# Variants of a minibinder against malate dehydrogenase

The target was malate dehydrogenase from Enterobacteriaceae.

Target sequence: MPTGHRFLATDLHKFVVSLFTHLGSTPGEATLVADHLIAANLAGHDSHGVGMIPSYVKSHAGGFLQLNRHATVTKDAGAVVTLDGNAGFGQVVAHEAMQLGIEKAKQHGMAAIALRNAHHVGRIGYWAEQCAAAGLISIHFGQRHRRPDGRPVPREGQPLRHQPAVRGVSPRGPSAAAAGLRHQRHRLW

Starting binder sequence: MSKKEIRKKARQEIIESAERMVERLEDYKDNPDERVQYNRAMLRKWLEKVLKYAKGGKEEIDPEELVELLMGADDFAANLIMSAIEADEREARK

Predicted starting complex, target first:
């Protein structure tokens, strides 16, 4: 008998890509969003999985999430770079921030990347895994605060700010493993 | 490819992928796991709503309307899809 859940994940991925493509996302954006959401579900983090899709559509309708936006460099000081996410999908602009951070860390031995004005970046562990797969140690900081009822609330109605710090490690041989130190802060918007 | 052609193709792929997922759920109809049966039933119900709306009387379905149907009728449908996949993956590892 076929292994049904693996086929369901493949068909679900196509389904999610097709939803965002039909909404107006480029195929590249739709794929990055689908990859992230489904990976969160498969990692057991269902609260950051495909169940986020209705919230993302609502954010887009409200103008808080813009389709087909990319991160832009606002300041480049070599190993320290500041990016504007342009209210784009966090799954897209955080991916771009991590790619840049990985490049900078490999070039300079470490990097610090600040990404602002990005929509919800999803599961933070996903970004740490991206850096670890590149052989790097990473530290990720996010800014958020709680509403009086205990729920997180953006202070200015902005998405959660994400400022990854990527530290290059020069490992040799098969023991080349990156261990990230994650720092999470909660504050008002 | 025009934006109209991209949207039409994506709509058809929404239908086809949803139909394939409904078919795959039949592979689990006799699974004794209570969570699998619950998630299977909820996922089938959700997929049938999606299919009914995507195939409905409109000449062309707006993807924003399709996703808004998900929000308005059953906000938990996507979470249940993932719960069914997770439960099935755990069962396959036994």
């Amino acid at each position: 008998m076929p292994t049904g859940h693996r086929f369901l994940a493949t068909d679900l991925h196509k389904f999610v890509v097709s939803l965002f493509t039909h909404l107006g996302s480029t195929p590249g954006e739709a794929t990055l969003v689908a990859d992230h959401l489904i990976a969160a579900n498969l990692a057991g983090h269902d609260s950051h999985g495909v169940g986020m899709i209705p919230s993302y559509v609502k954010s887009h309708a409200g103008g808080f999430l813009q389709l087909n936006r990319h991160a832009t460099v606002t300041k480049d000081a070599g190993a320290v770079v500041t990016l504007d996410g342009n209210a784009g999908f966090g799954q897209v602009v955080a991916h771009e921030a991590m790619q840049l951070g990985i490049e900078k860390a490999k070039q300079h031995g470490m990097a610090a990347i600040a990404l602002r004005n990005a929509h919800h970046v999803g599961r933070i562990g996903y970004w740490a895994e991206q850096c670890a797969a590149a052989g790097l140690i990473s530290i990720h900081f996010g800014q958020r605060h709680r509403r009086p009822d205990g729920r997180p609330v953006p202070r200015e109605g902005q998405p959660l700010r994400h400022q990854p710090a990527v530290r290059g490690v020069s490992p040799r041989g098969p023991s080349a493993a990156a261990a990230g130190l994650r720092h999470q802060r909660h504050r008002l918007w | 490819m025009s934006k109209k052609e991209i949207r039409k193709k994506a709509r058809q792929e929404i239908i086809e992928s949803a139909e394939r997922m409904v078919e795959r759920l039949e592979d689990y109809k006799d699974n004794p796991d209570e969570r699998v049966q619950y998630n299977r039933a909820m996922l089938r119900k959700w997929l049938e709503k999606v299919l009914k709306y995507a195939k409905g009387g409109k000449e062309e379905i707006d993807p924003e309307e399709l996703v808004e149907l998900l929000m308005g009728a059953d906000d938990f449908a996507a979470n249940l899809i993932m719960s069914a996949i997770e439960a099935d993956e755990r069962e396959a590892r036994k």

All structures and effects described here were predicted by computation, and none was checked by experiment.

## The central contacts of helices 1 and 3

The first mutant changed binder Met21 to Lys and Asn79 to Leu. Against the starting design, the initial reference, the predicted effect was strongly negative. Met21, in helix 1, had nestled among target Leu8, Asp11, Leu12 and Phe15, whereas Asn79, in helix 3, had no lasting contact. The mutant could not be placed reliably, perhaps because it put a charge into a largely hydrophobic patch.

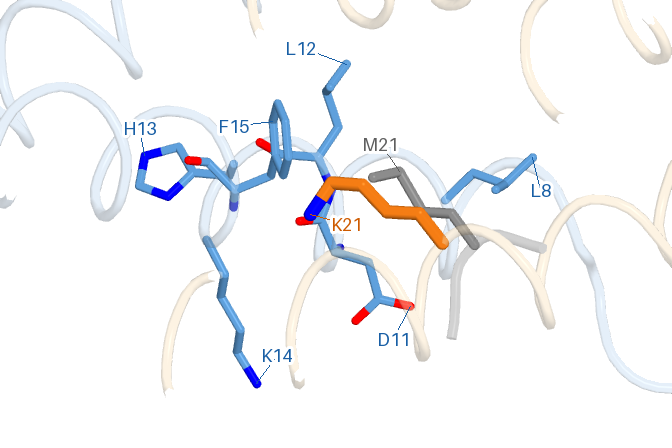
Binder Met21 to Lys, overlaid on the earlier pose, with the old side chain gray, the new one orange and target residues, including Leu8, Leu12 and Phe15, blue. Here and below, any dashes link polar atoms that lie close in one sampled model; only those that persist from model to model count as bonds in the text.

Changing binder Arg7 to Lys and Val67 to Ala was expected to help greatly, and this mutant became the reference. Lys7 kept arginine's hydrogen bond to the backbone of target His22, while Ala67 touched target Lys58 as well as Val57. The binder shifted, and its Asp75 gained a hydrogen bond to the backbone of target Gly51. A smaller residue may have let helix 3 settle better, but neither change was tried alone.

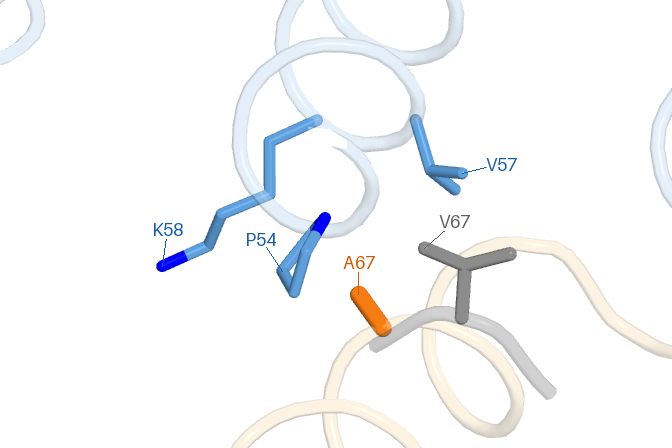
Binder Val67 to Ala beside target Pro54, Val57 and Lys58, with the old binder overlaid on the new pose.

Binder Met21 to Glu with Ala67 to Asp had a strongly negative predicted effect. No dependable binding arrangement emerged. Both changes put carboxylates where nonpolar side chains had met the target, around its Phe15 and Val57, so the cost of stripping water from charges was a plausible cause.

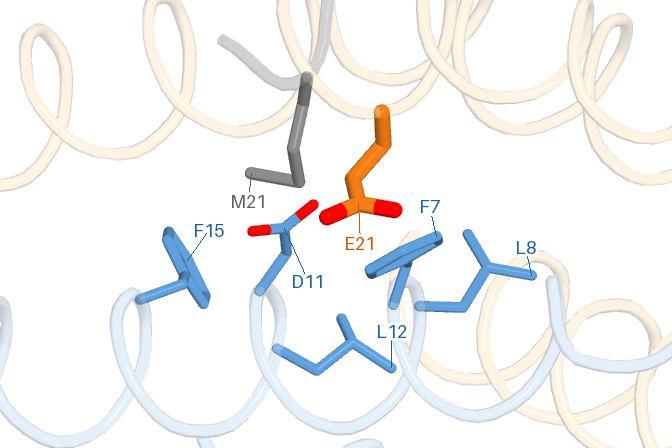
Binder Met21 to Glu among target Leu8, Asp11, Leu12 and Phe15.

## Around target Asp46 and Asp11

On its own, binder Asp75 to Met was expected to hurt. The aspartate, in helix 3, had hydrogen-bonded to target Asn41 and the backbone of Val50 and Gly51, despite lying near the like charge of target Asp46. Methionine kept only a contact with Val50. Removing the repulsion apparently did not repay the lost bonds.

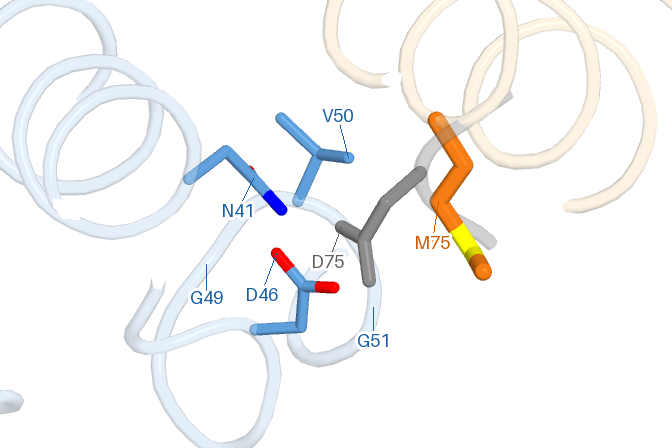
Binder Asp75 to Met near target Asn41, Asp46, Val50 and Gly51.

For binder Arg20 to Tyr, in helix 1, the predicted effect was strongly negative. Tyrosine still lay against target Asp11, but its neutral ring could not reproduce arginine's salt bridge. That loss, the ring's bulk or both may have been responsible.

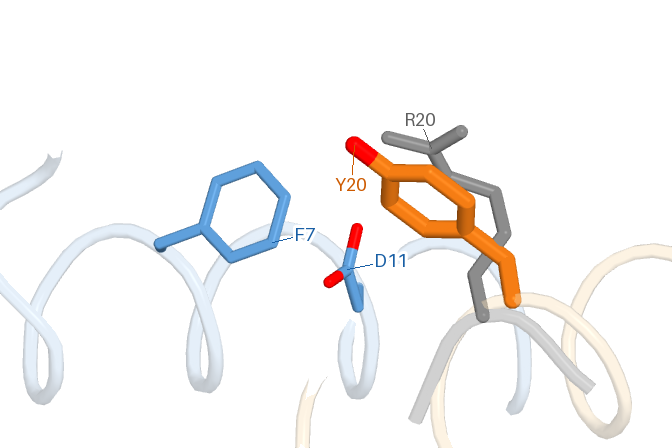
Binder Arg20 to Tyr beside target Phe7 and Asp11.

Pairing binder Arg20 to Asn with Asp75 to Asn left the prediction about level, and the reference stayed. The salt bridge to target Asp11 vanished again. Asn75, however, kept hydrogen bonds to target Asn41 and Gly51 while shedding the charge near Asp46. A gain there may have offset a loss, or position 20 may simply have tolerated asparagine better than tyrosine.

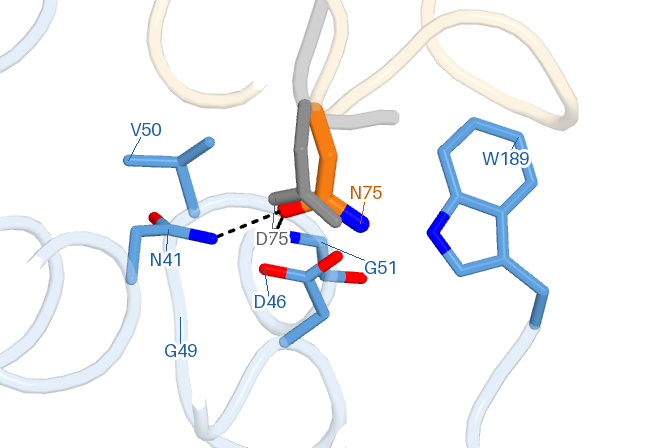
Binder Asp75 to Asn near target Asn41, Asp46 and Gly51.

Binder Asp74 to Phe and Ala78 to Tyr, both in helix 3, were together expected to hurt badly. Phe74 met target Leu12 and Val50, where aspartate had only grazed the surface, and position 78 exchanged target Asn41 for Trp189. The binder moved, suggesting that the rings did not fit the earlier arrangement.

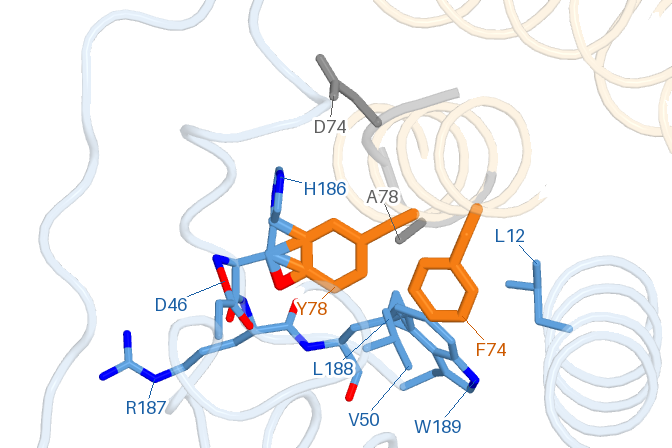
Binder Asp74 to Phe and Ala78 to Tyr near target Leu12, Val50 and Trp189, with the old binder overlaid on the new pose.

## Along the binder's first helix

The predicted effect of binder Tyr28 to Phe with Leu66 to His was strongly negative. Tyr28 had hydrogen-bonded to target His5, and Leu66, in helix 3, had rested against target Leu19. Losing the hydroxyl or making a hydrophobic contact more polar could each have mattered, but the mutant's placement was too uncertain to tell.

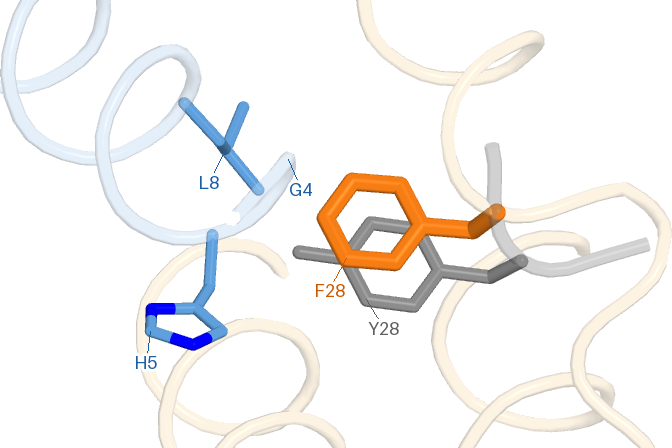
Binder Tyr28 to Phe beside target Gly4, His5 and Leu8.

Changing binder Ser17 to Gln and Met82 to Thr was expected to hurt considerably. Position 17 still touched target Lys14 and Phe15, and position 82, in helix 3, still touched target Leu42. Elsewhere contacts came and went, with binder Met21 losing target Leu12, but nothing clearly explained so large a decline.

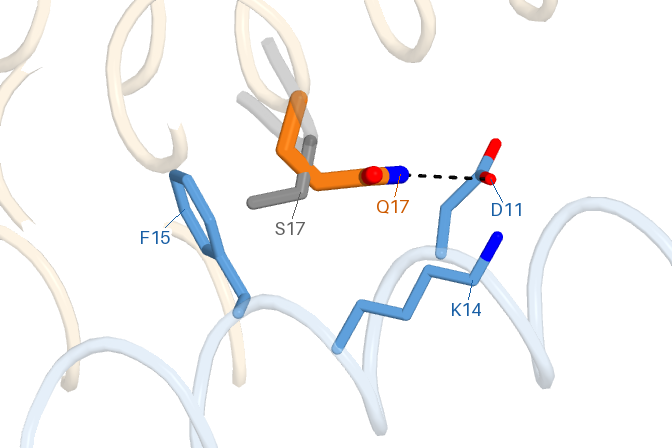
Binder Ser17 to Gln near target Asp11, Lys14 and Phe15.

A mutant combining binder Arg20 to Trp and Arg24 to Lys had a strongly negative predicted effect. Arg20 had paired with target Asp11, and Arg24 had lain along target Phe7 and Leu8. No trustworthy complex was obtained. The result echoed the earlier aromatic residue at position 20, although the lysine may have contributed.

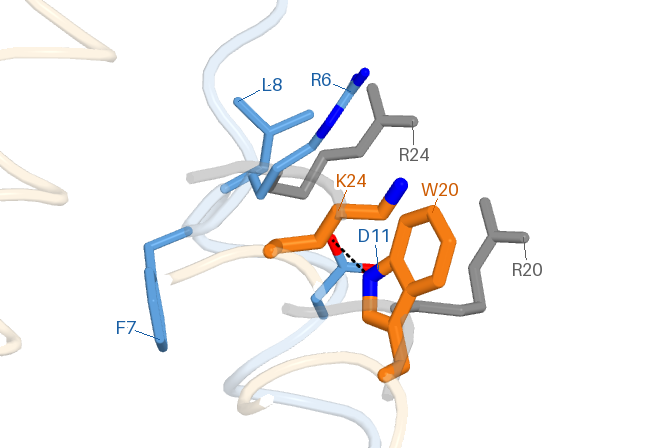
Binder Arg20 to Trp and Arg24 to Lys beside target Phe7, Leu8 and Asp11.

Binder Ser17 to Asp alone was expected to hurt severely. Aspartate retained the contacts with target Lys14 and Phe15 and even added a hydrogen bond to target Ser18, while binder Lys7 stopped resting against target His22. A charge beside the Phe15 ring, not far from target Asp11, may have cost more than the new bond returned.

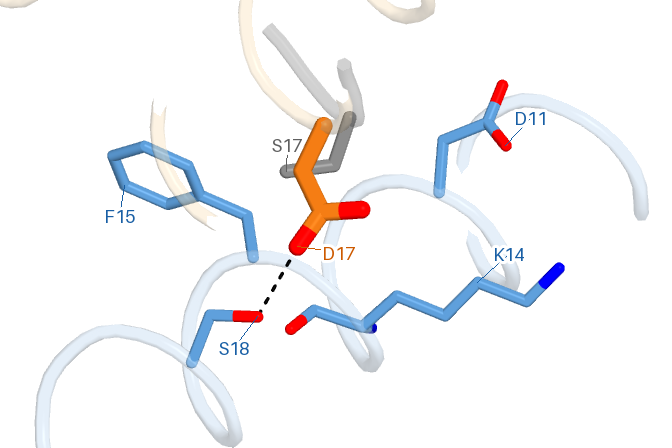
Binder Ser17 to Asp among target Asp11, Lys14, Phe15 and Ser18.

## Around target Phe15 and Leu19

For binder Leu70 to Ile with Asp75 to Met, the predicted effect was positive, and both changes entered the reference. In helix 3, Leu70 had touched target Pro54, whereas Ile70 lay against target Phe15 and Leu19. Met75 gave up aspartate's hydrogen bonds and only brushed target Val50 and Gly51. Since Met75 alone had been unfavorable, the gain probably came from isoleucine or from the combination.

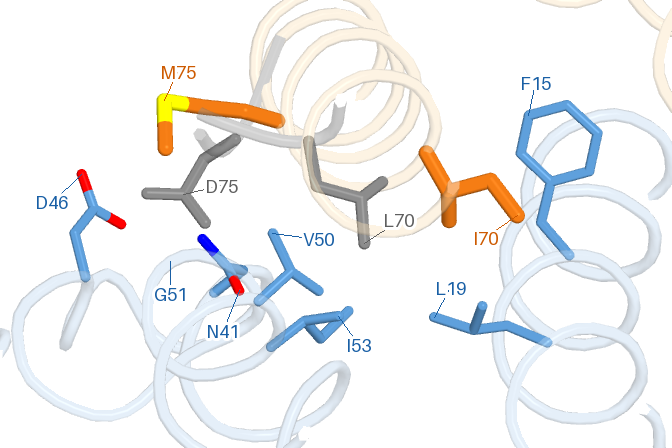
Binder Leu70 to Ile and Asp75 to Met with target Phe15, Leu19, Val50 and Gly51.

Binder Leu43 to Glu and Ile70 to Val were jointly expected to hurt greatly. Leu43, in helix 2, had contacted target Leu8, and Ile70 had spanned target Phe15 and Leu19. The mutant found no well-defined position on the target. A new charge beside leucine and valine's shorter reach were both possible causes.

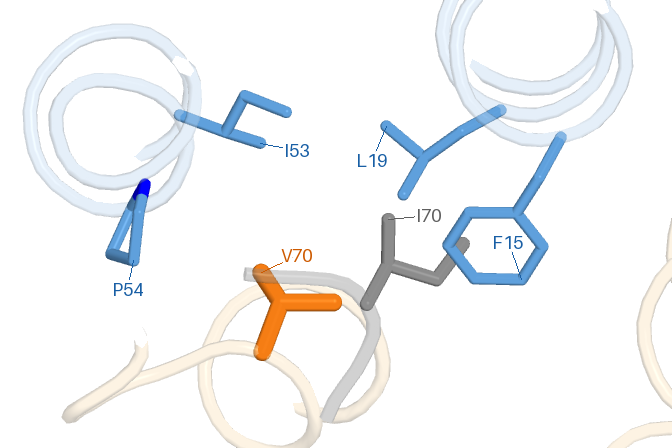
Binder Ile70 to Val near target Phe15, Leu19, Ile53 and Pro54.

In helix 1, binder Lys7 to Ala with Glu13 to Asn had a negative predicted effect. Lys7 had leaned on target His22, and Glu13 had hydrogen-bonded to target Ser18. Both shorter replacements scarcely reached those partners, suggesting that length mattered at one or both positions.

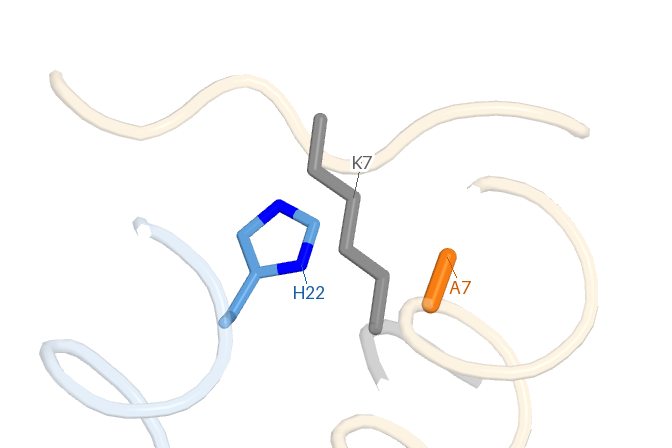
Binder Lys7 to Ala beside target His22.

The single change of binder Asp74 to Ala was expected to help, and this mutant became the reference. The aspartate had by now been lying against target Leu12, Phe15 and Val50, whereas alanine touched only Val50. Removing a charge from these hydrophobic surroundings probably outweighed the lost contact, and alanine did so without the bulk of the phenylalanine tried earlier.

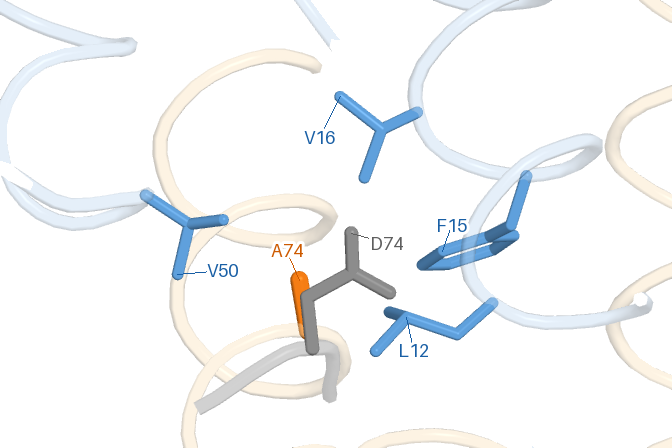
Binder Asp74 to Ala among target Leu12, Phe15, Val16 and Val50.

Binder Ser17 to Tyr with Ile70 to Leu was predicted to make little difference, so neither was kept. Tyr17 held serine's contacts with target Lys14 and Phe15, and Leu70 added target Val16 to Phe15 and Leu19. Position 17 thus seemed able to house a large neutral residue, and isoleucine did not appear essential at 70, although opposing effects could have cancelled.

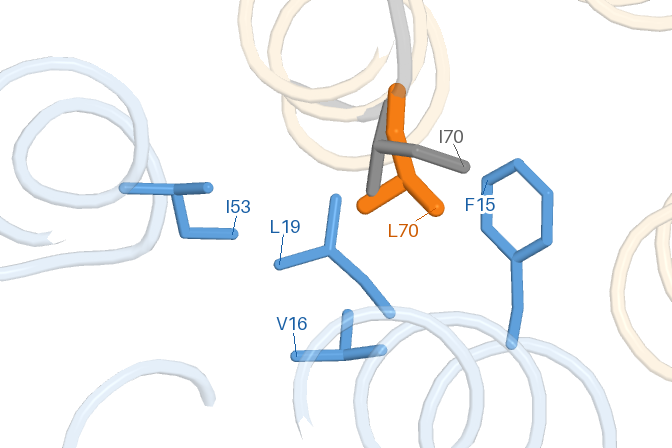
Binder Ile70 to Leu near target Phe15, Val16, Leu19 and Ile53.

## Beside the target's N terminus

The predicted effect of binder Ala84 to Lys was about neutral, leaving the reference unchanged. Late in helix 3, alanine had skimmed target His5, and lysine just reached target Pro2. Binder Tyr28 lost its hydrogen bond to target His5 without evident cost, suggesting a tolerant edge.

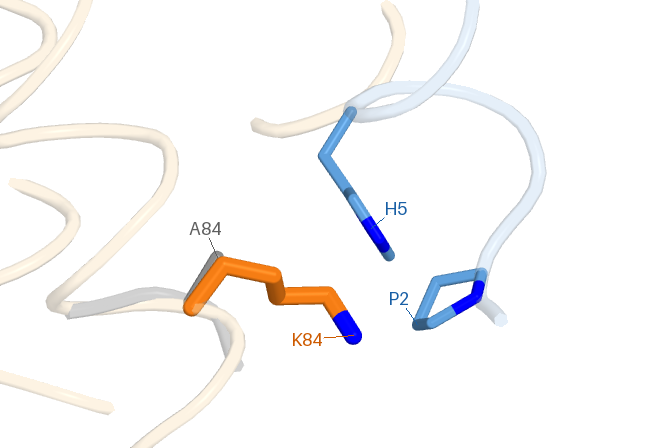
Binder Ala84 to Lys beside target Pro2 and His5.

## The interface as a whole

The best design carried Arg7 to Lys, Val67 to Ala, Leu70 to Ile, Asp74 to Ala and Asp75 to Met. Their combined predicted effect relative to the start was strongly positive, and the interface was modelled with confidence.

Final binder sequence: MSKKEIKKKARQEIIESAERMVERLEDYKDNPDERVQYNRAMLRKWLEKVLKYAKGGKEEIDPEELAELIMGAAMFAANLIMSAIEADEREARK

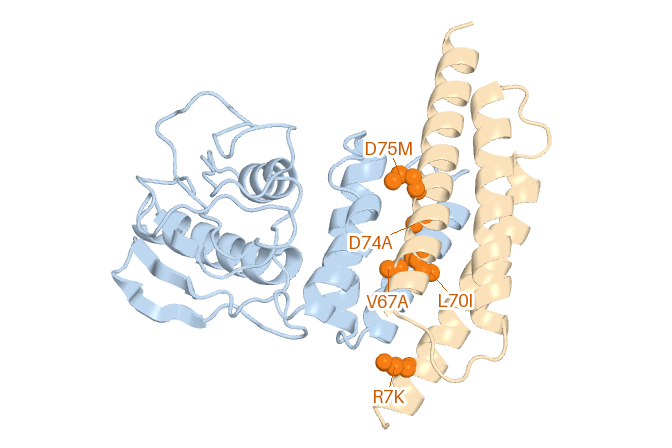
The whole final complex, with the target pale blue, the binder pale orange and side chains that differ from the start as orange spheres.

The predictions favored hydrophobic cover for target Leu8, Leu12, Phe15 and Leu19, supplied by binder Met21, Leu66 and isoleucine, or perhaps leucine, at 70. They favored alanine at binder position 74 and, on paired evidence only, at 67. Around this center, the best binder kept Arg20 for a salt bridge to target Asp11, a long side chain at 7 against target His22, Tyr28 beside target His5 and a neutral residue at 17. Binder position 75 depended on context, with methionine part of a gain only alongside Ile70.

The clearest things to avoid on the binder were aspartate at 17 or 74 and an aromatic ring at 20. Paired changes also argued, less directly, against charges at 21, 43 or 67 and against large rings at both 74 and 78.